Scientist: The target is the small ribosomal subunit protein eS6 from a Micrarchaeota archaeon: MRVMQLIIADPKNGKSYKVEIPKDKEVEFVGKKIGDKVDGGVVGAAGYELELTGGSDDSGFPMRSDVAGQRKIRALLTKGVGYHTKEKGMQRKKVVRGNTYSSSIVQINAKIVKAGPIALDELFKSEGKKEEKK

The starting design is an 80-residue minibinder: GSPYERREERRYRELADALIKVMRKELKEGKDPEKVLDANEMVFEIFKRRNPRLGEKYFRYFMREFEKRVRRERRRRGLQ

Co-folded model of the target and the binder:
Amino acid sequence: MRVMQLIIADPKNGKSYKVEIPKDKEVEFVGKKIGDKVDGGVVGAAGYELELTGGSDDSGFPMRSDVAGQRKIRALLTKGVGYHTKEKGMQRKKVVRGNTYSSSIVQINAKIVKAGPIALDELFKSEGKKEEKK
Amino acid sequence: GSPYERREERRYRELADALIKVMRKELKEGKDPEKVLDANEMVFEIFKRRNPRLGEKYFRYFMREFEKRVRRERRRRGLQ
Repeated sequence: MRVMQLIIADPKNGKSYKVEIPKDKEVEFVGKKIGDKVDGGVVGAAGYELELTGGSDDSGFPMRSDVAGQRKIRALLTKGVGYHTKEKGMQRKKVVRGNTYSSSIVQINAKIVKAGPIALDELFKSEGKKEEKK
Repeated sequence: GSPYERREERRYRELADALIKVMRKELKEGKDPEKVLDANEMVFEIFKRRNPRLGEKYFRYFMREFEKRVRRERRRRGLQ
């Protein structure tokens, strides 16, 4: 069972909140880019505005803001012009995802840029722990 | 009721009022009413799970204010 997750960082308190994105709301993220704004209401954070900061796909490959598109791209190391070292391992190509979200992204990182009226601590606090009755 | 019940009710009223204020601003700015409602319903489901009576009471309060604002915005735009 794959679940697209949103990790919301609150820069004011340094906390992060991990929220499961409802299946019918995943479409709100596809096609957006790192740096884009998303309405927090899509995950129940009414009144919030979020800025997308990154993510990773279902194989663990990270998104990069400096790479266009949503496809995997084999990026060569271009450590300055004239690096022609022929040692094995020195020619490894890095596989990264571009800066555009797709249905293959399973973890999305965001930060709060406009707070809503209800604190995320109050909205997303744990409800699964109940005191056992003695 | 008791002092504890009055404090809890005041808290729920304040939460609902804060949501209503933001909702009114969002609808005035032209945000899709269905999206505004959906986001707020998620919040009130959390409140109802924690306190069913107060969560339901203040969800109904929110809904009344939401419907009034939607009708007001429709009338303004539909008459134009």

How does it sit?

Colleague: Structures and outcomes here are all computed, with the effect of each change inferred from a predicted interface and never measured. The binder's first helix lays L15, L19 and V22 against the target's P117 and I118. Its second covers target G41, V43, G44 and A46 with A39 and M42, and target L123 with V43 and I46. Binder K31, D38 and R49 form salt bridges with target D39, K25 and E127, respectively.

Scientist: The first round changes the binder's E to V at position 26, I to M at 46 and R to K at 49. E26 grazes target G47, I46 rests on target L123, and R49 pairs with target E127. How does predicted binding shift, if at all?

Colleague: Sharply downward, with no reliable pose. Even the conservative substitutions alter shape and reach, but the three effects can't be separated.

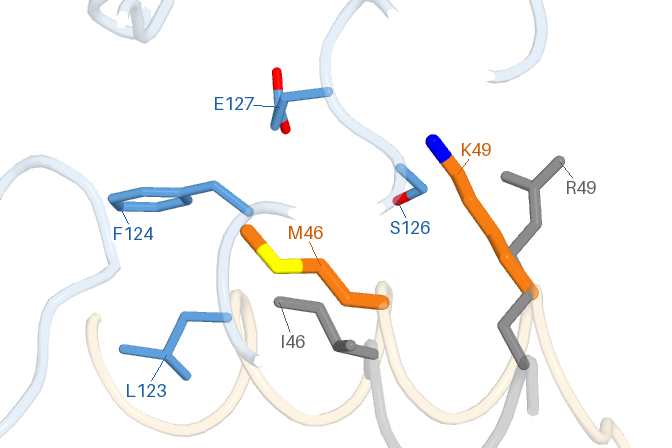
I to M at 46 and R to K at 49 near target L123 and E127, with old side chains gray, new ones orange and target residues blue. Each close-up shows one of several predicted models, with close polar atoms joined by dashes; the text goes by what most predictions agree on, which may be fewer bonds.

Scientist: Next come L to V at 15, A to I at 39 and R to E at 50. L15 touches target I118, A39 meets target G41 and A46, and R50 hydrogen-bonds to the target's E122 backbone. Is predicted affinity gained or lost?

Colleague: Much is lost, and the binder has no dependable placement. One possibility is that branched isoleucine crowds a spot where alanine lies close to the target.

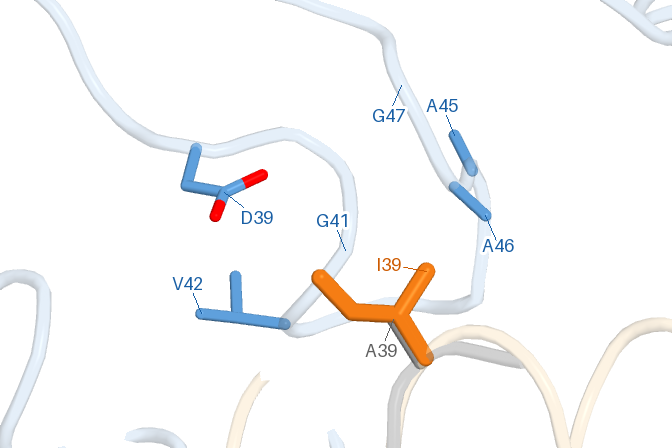
A to I at 39, overlaid on the parent's pose, near target G41 and A46.

Scientist: Take V to N at 22, K to R at 28 and E to R at 67. Only V22 has a steady contact, with target P117. Is this predicted to bind less well than the parent sequence?

Colleague: No, better, and it becomes the parent sequence. N22 still lies against target P117, while neither arginine makes steady contact. The contacts don't explain the gain.

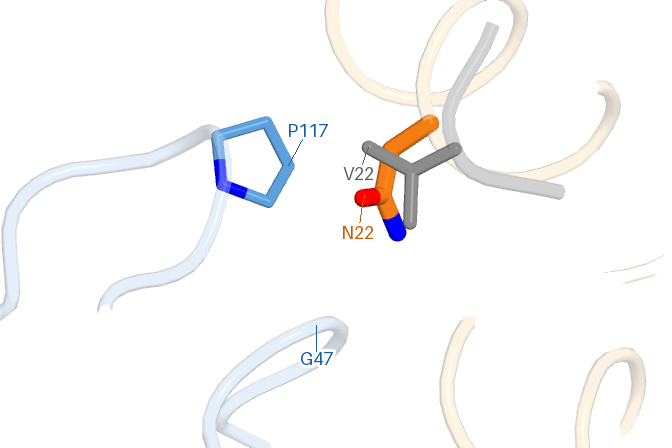
V to N at 22 beside target G47 and P117.

Scientist: Now L to Y at 15, E to P at 29 and M to I at 42. L15 leans on target I118, E29 has no steady partner, and M42 spans target K25 and V42 through G44. Better or worse in the prediction?

Colleague: Far worse, without a convincing pose. Proline may disturb the first helix, and isoleucine lacks methionine's flexible reach.

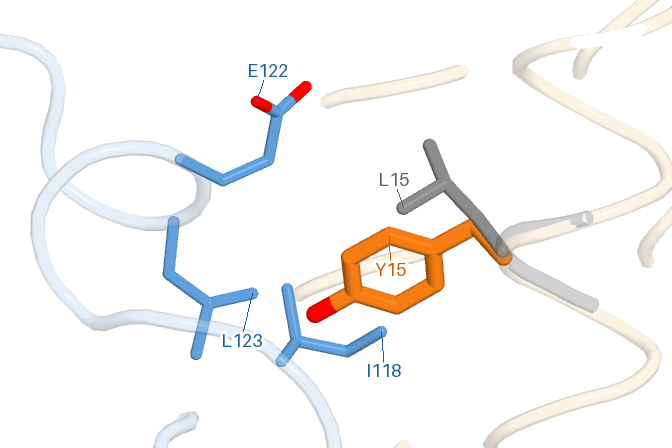
L to Y at 15, overlaid on the parent's pose, near target I118, E122 and L123.

Scientist: Consider R to D at 11, L to R at 19 and I to V at 46. R11 forms a salt bridge with target E122, L19 contacts target I118, and I46 now only brushes target L123. Is modelled binding better?

Colleague: No, much worse, and no trustworthy pose emerges. Aspartate could repel target E122, while arginine would bring charge to a hydrophobic contact.

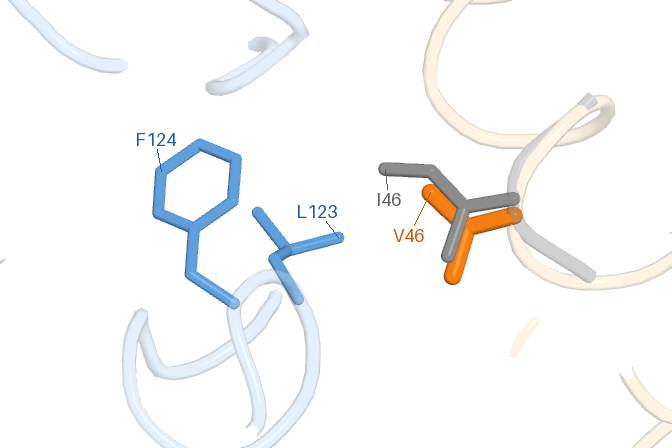
I to V at 46, overlaid on the parent's pose, near target L123 and F124.

Scientist: Then L to Y at 19 and E to D at 26, which respectively touch target I118 and skim target G47. Which way does predicted binding move?

Colleague: Steeply down, leaving the placement uncertain. Tyrosine may be too bulky there, though aspartate also favors helices less than glutamate does.

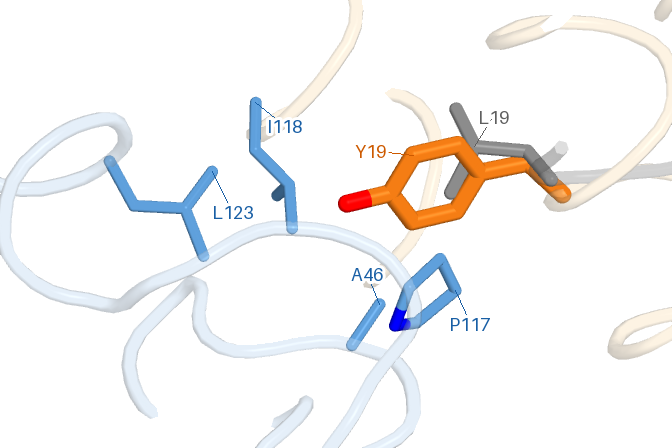
L to Y at 19 near target P117, I118 and L123.

Scientist: This round has R to Y at 11, A to E at 18 and M to Q at 42. R11 pairs with target E122, A18 grazes target P117 and I118, and M42 covers the stretch around target V43. Does expected affinity rise or fall?

Colleague: It falls a long way, with no credible pose. Tyrosine cannot keep the salt bridge, and the other substitutions put polar groups by hydrophobic surface. Any could contribute.

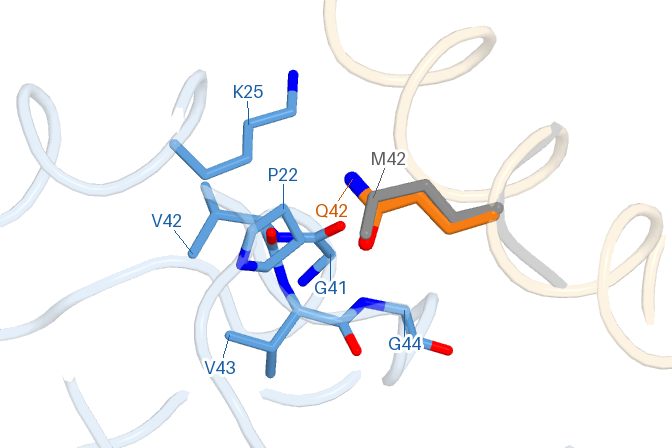
M to Q at 42, overlaid on the parent's pose, near target K25, V43 and G44.

Scientist: What about L to Y at 19, A to Q at 39 and V to I at 43? The old residues meet the target at I118, at G41 and A46, and at L123, respectively. Is predicted binding weaker?

Colleague: Yes, far weaker, and the pose is unresolved. All three grow larger, so crowding is plausible. Both variants with Y19 fare badly, though neither isolates it.

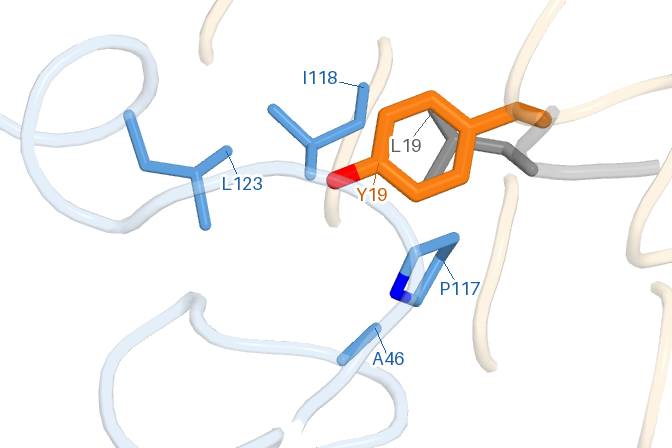
L to Y at 19 near target A46, P117 and I118.

Scientist: Next are I to R at 46 and R to E at 69. I46 has only a glancing contact with target L123, and R69, in the third helix, has no steady one. Would modelled binding be better or worse?

Colleague: Better, so both substitutions enter the parent sequence. R46 packs against target F124, perhaps because arginine's length and flat, charged tip suit an aromatic ring. E69 makes no steady contact but could still contribute.

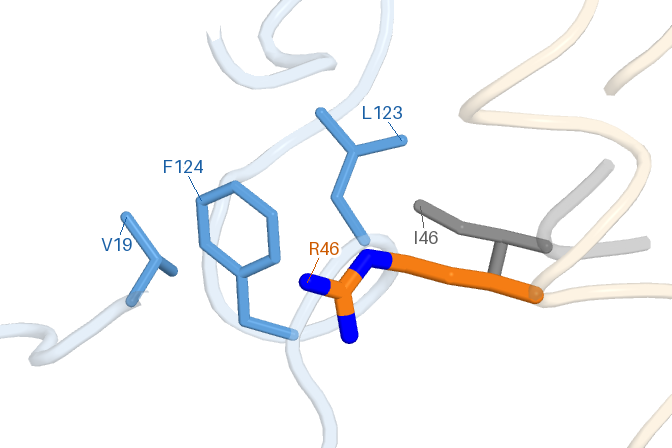
I to R at 46 near target L123 and F124.

Scientist: Now N to D at 40, M to Q at 42 and R to L at 50. N40 brushes target A46, M42 covers target K25 and V42 through G44, and R50 hydrogen-bonds to the backbone of target E122 and L123. Does predicted binding improve?

Colleague: No, it is much worse, with no settled pose. Leucine's side chain cannot make those hydrogen bonds, and glutamine may again be too polar for position 42.

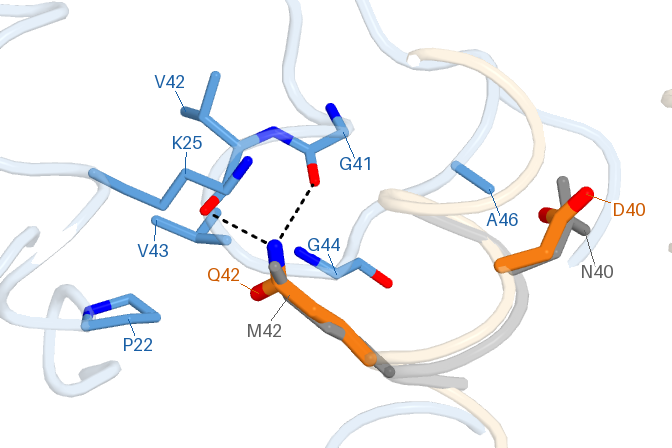
M to Q at 42 and N to D at 40 near target V43, G44 and A46.

Scientist: Take R to Q at 46 and R to E at 50. R46 rests on target F124, and R50 holds the target backbone while lying near the like-charged target K125. How does computed binding shift?

Colleague: Strongly downward. Q46 hydrogen-bonds to target S126 and E50 forms a salt bridge with target K125, but the F124 contact and backbone bonds go. Binder L15 also loses target E122, and binder M42 loses target K25. The new pairings apparently cannot replace what the arginines provide.

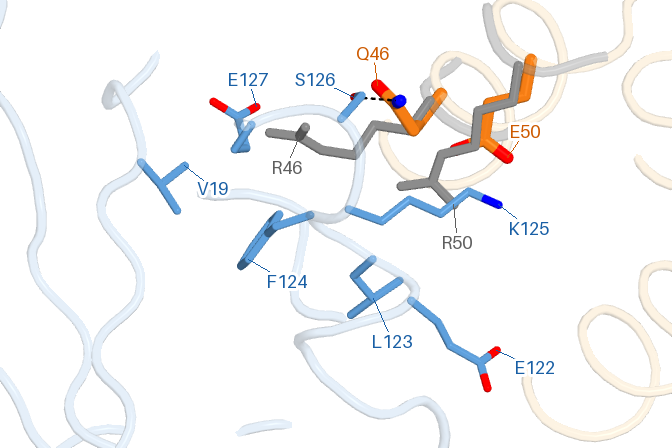
R to Q at 46 and R to E at 50 near target F124, K125 and S126.

Scientist: Then E to F at 26, which barely reaches target G47, and R to K at 46, which lies on target F124. Is affinity predicted to be gained or lost?

Colleague: Lost, by a wide margin. F26 packs against target G47 and K46 still meets target F124, but the pose moves. The new ring may displace the binder, or lysine may be a poor stand-in for arginine.

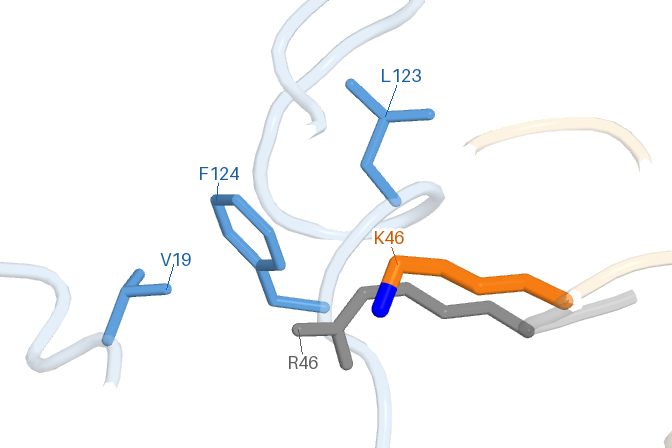
R to K at 46 near target L123 and F124.

Scientist: Suppose N goes back to V at 22 and R back to I at 46. They currently touch target P117 and F124. Does that bind less well in the model?

Colleague: Yes, much less well. V22 keeps target P117, but I46 only grazes target L123. Binder F47 picks up target I118, while binder M42 loses target K25. This suggests that N22, R46 or both matter, since the retained substitutions at 28, 67 and 69 don't suffice.

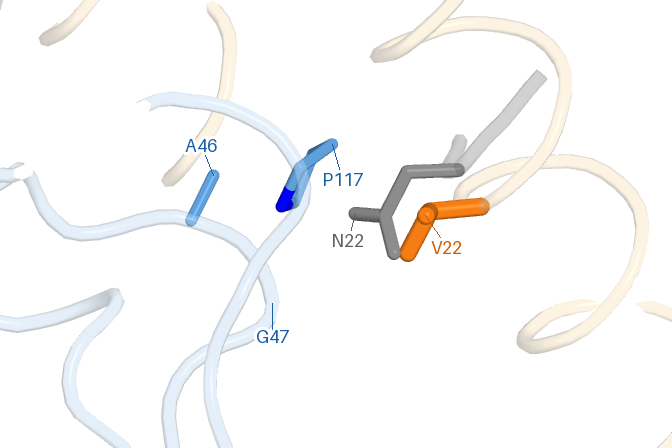
N to V at 22 near target G47 and P117.

Scientist: Consider L to M at 15 and D to R at 38. L15 touches target I118 and E122, and D38 forms a salt bridge with target K25. Better or worse, as predicted?

Colleague: About the same, so the parent sequence stays. M15 keeps both contacts. R38 puts a like charge beside target K25, which also loses touch with binder M42. That salt bridge seems dispensable, unless methionine offsets its loss.

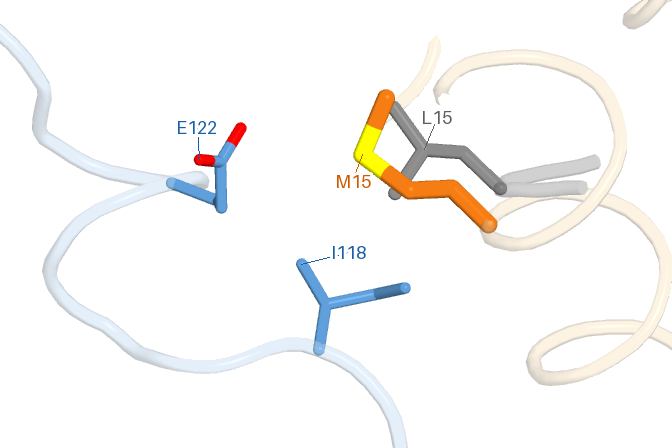
L to M at 15 beside target I118 and E122.

Scientist: What of N to R at 22, against target P117, and R to Y at 46, against target F124? Is binding expected to improve?

Colleague: No, it is far worse, and no pose is well supported. Arginine may overfill position 22, and an aromatic neighbor for target F124 evidently doesn't guarantee a fit.

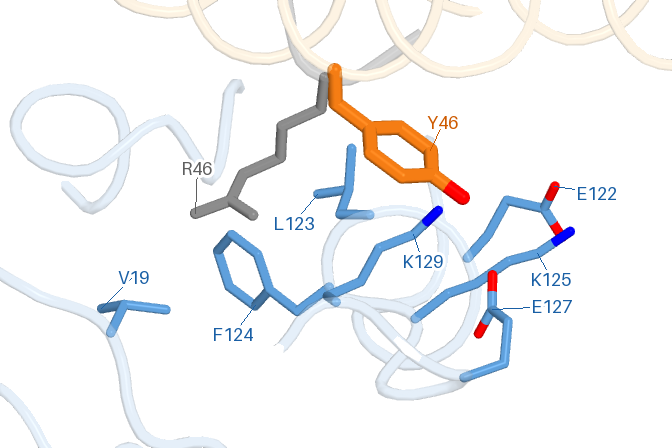
R to Y at 46, overlaid on the parent's pose, near target L123 and F124.

Scientist: Now N to Q at 22, K to W at 25 and A to H at 39. N22 touches target P117, binder K25 sits near the like-charged target K114, and A39 meets target G41 and A46. Where does predicted binding go?

Colleague: Far down, with no reliable placement. Any relief of charge repulsion may be outweighed by added bulk. Every larger residue tried at 39 accompanies a steep loss, always alongside other substitutions.

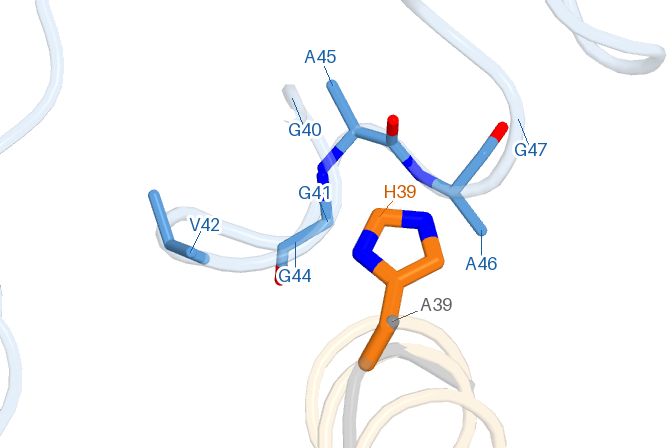
A to H at 39, overlaid on the parent's pose, near target G41 and A46.

Scientist: Take R to H at 11, A to I at 18 and R to L at 46. R11 now lies near target K125, A18 skims target P117, and R46 contacts target F124. Is modelled affinity gained or lost?

Colleague: A great deal is lost, and the pose is indeterminate. Isoleucine could crowd position 18, and leucine lacks arginine's reach and charge.

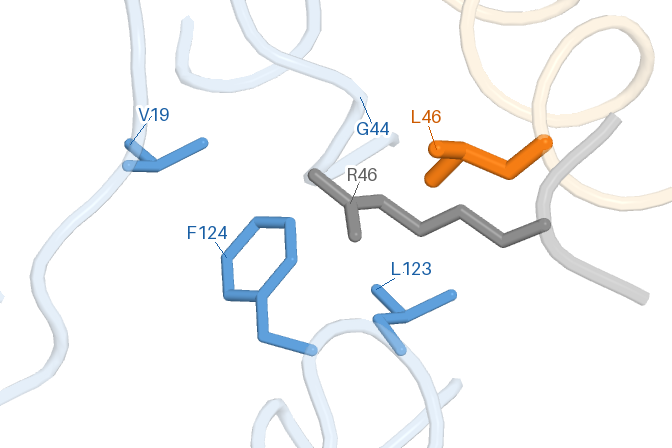
R to L at 46 near target L123 and F124.

Scientist: Which design comes out best overall?

Colleague: The one from round nine, carrying N22, R28, R46, R67 and E69. It is predicted to bind far better than the start, with a confidently modelled interface: GSPYERREERRYRELADALIKNMRKELREGKDPEKVLDANEMVFERFKRRNPRLGEKYFRYFMREFRKEVRRERRRRGLQ

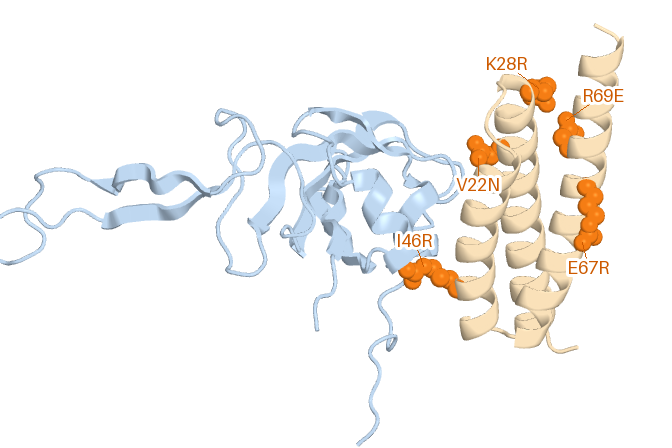
The final complex, with the target pale blue, the binder pale orange and side chains that differ from the start as orange spheres.

Scientist: So what does this target want from a binder?

Colleague: The predictions favor leucine at binder positions 15 and 19 against target I118, with methionine apparently tolerated at 15, and a compact asparagine at 22 by target P117. On the second helix, they favor small A39 against target G41 and A46, flexible, hydrophobic M42 across target V42 through G44, and V43 on target L123. Arginine is preferred at 46, on target F124, and at 50, bonding to the backbone of target E122 and L123. The salt bridge from binder D38 looks less important.

They disfavor extra bulk at 19 and 39, glutamine at 42, and trading either arginine for new polar pairings. Because every round combines substitutions, these preferences for single positions remain inferences.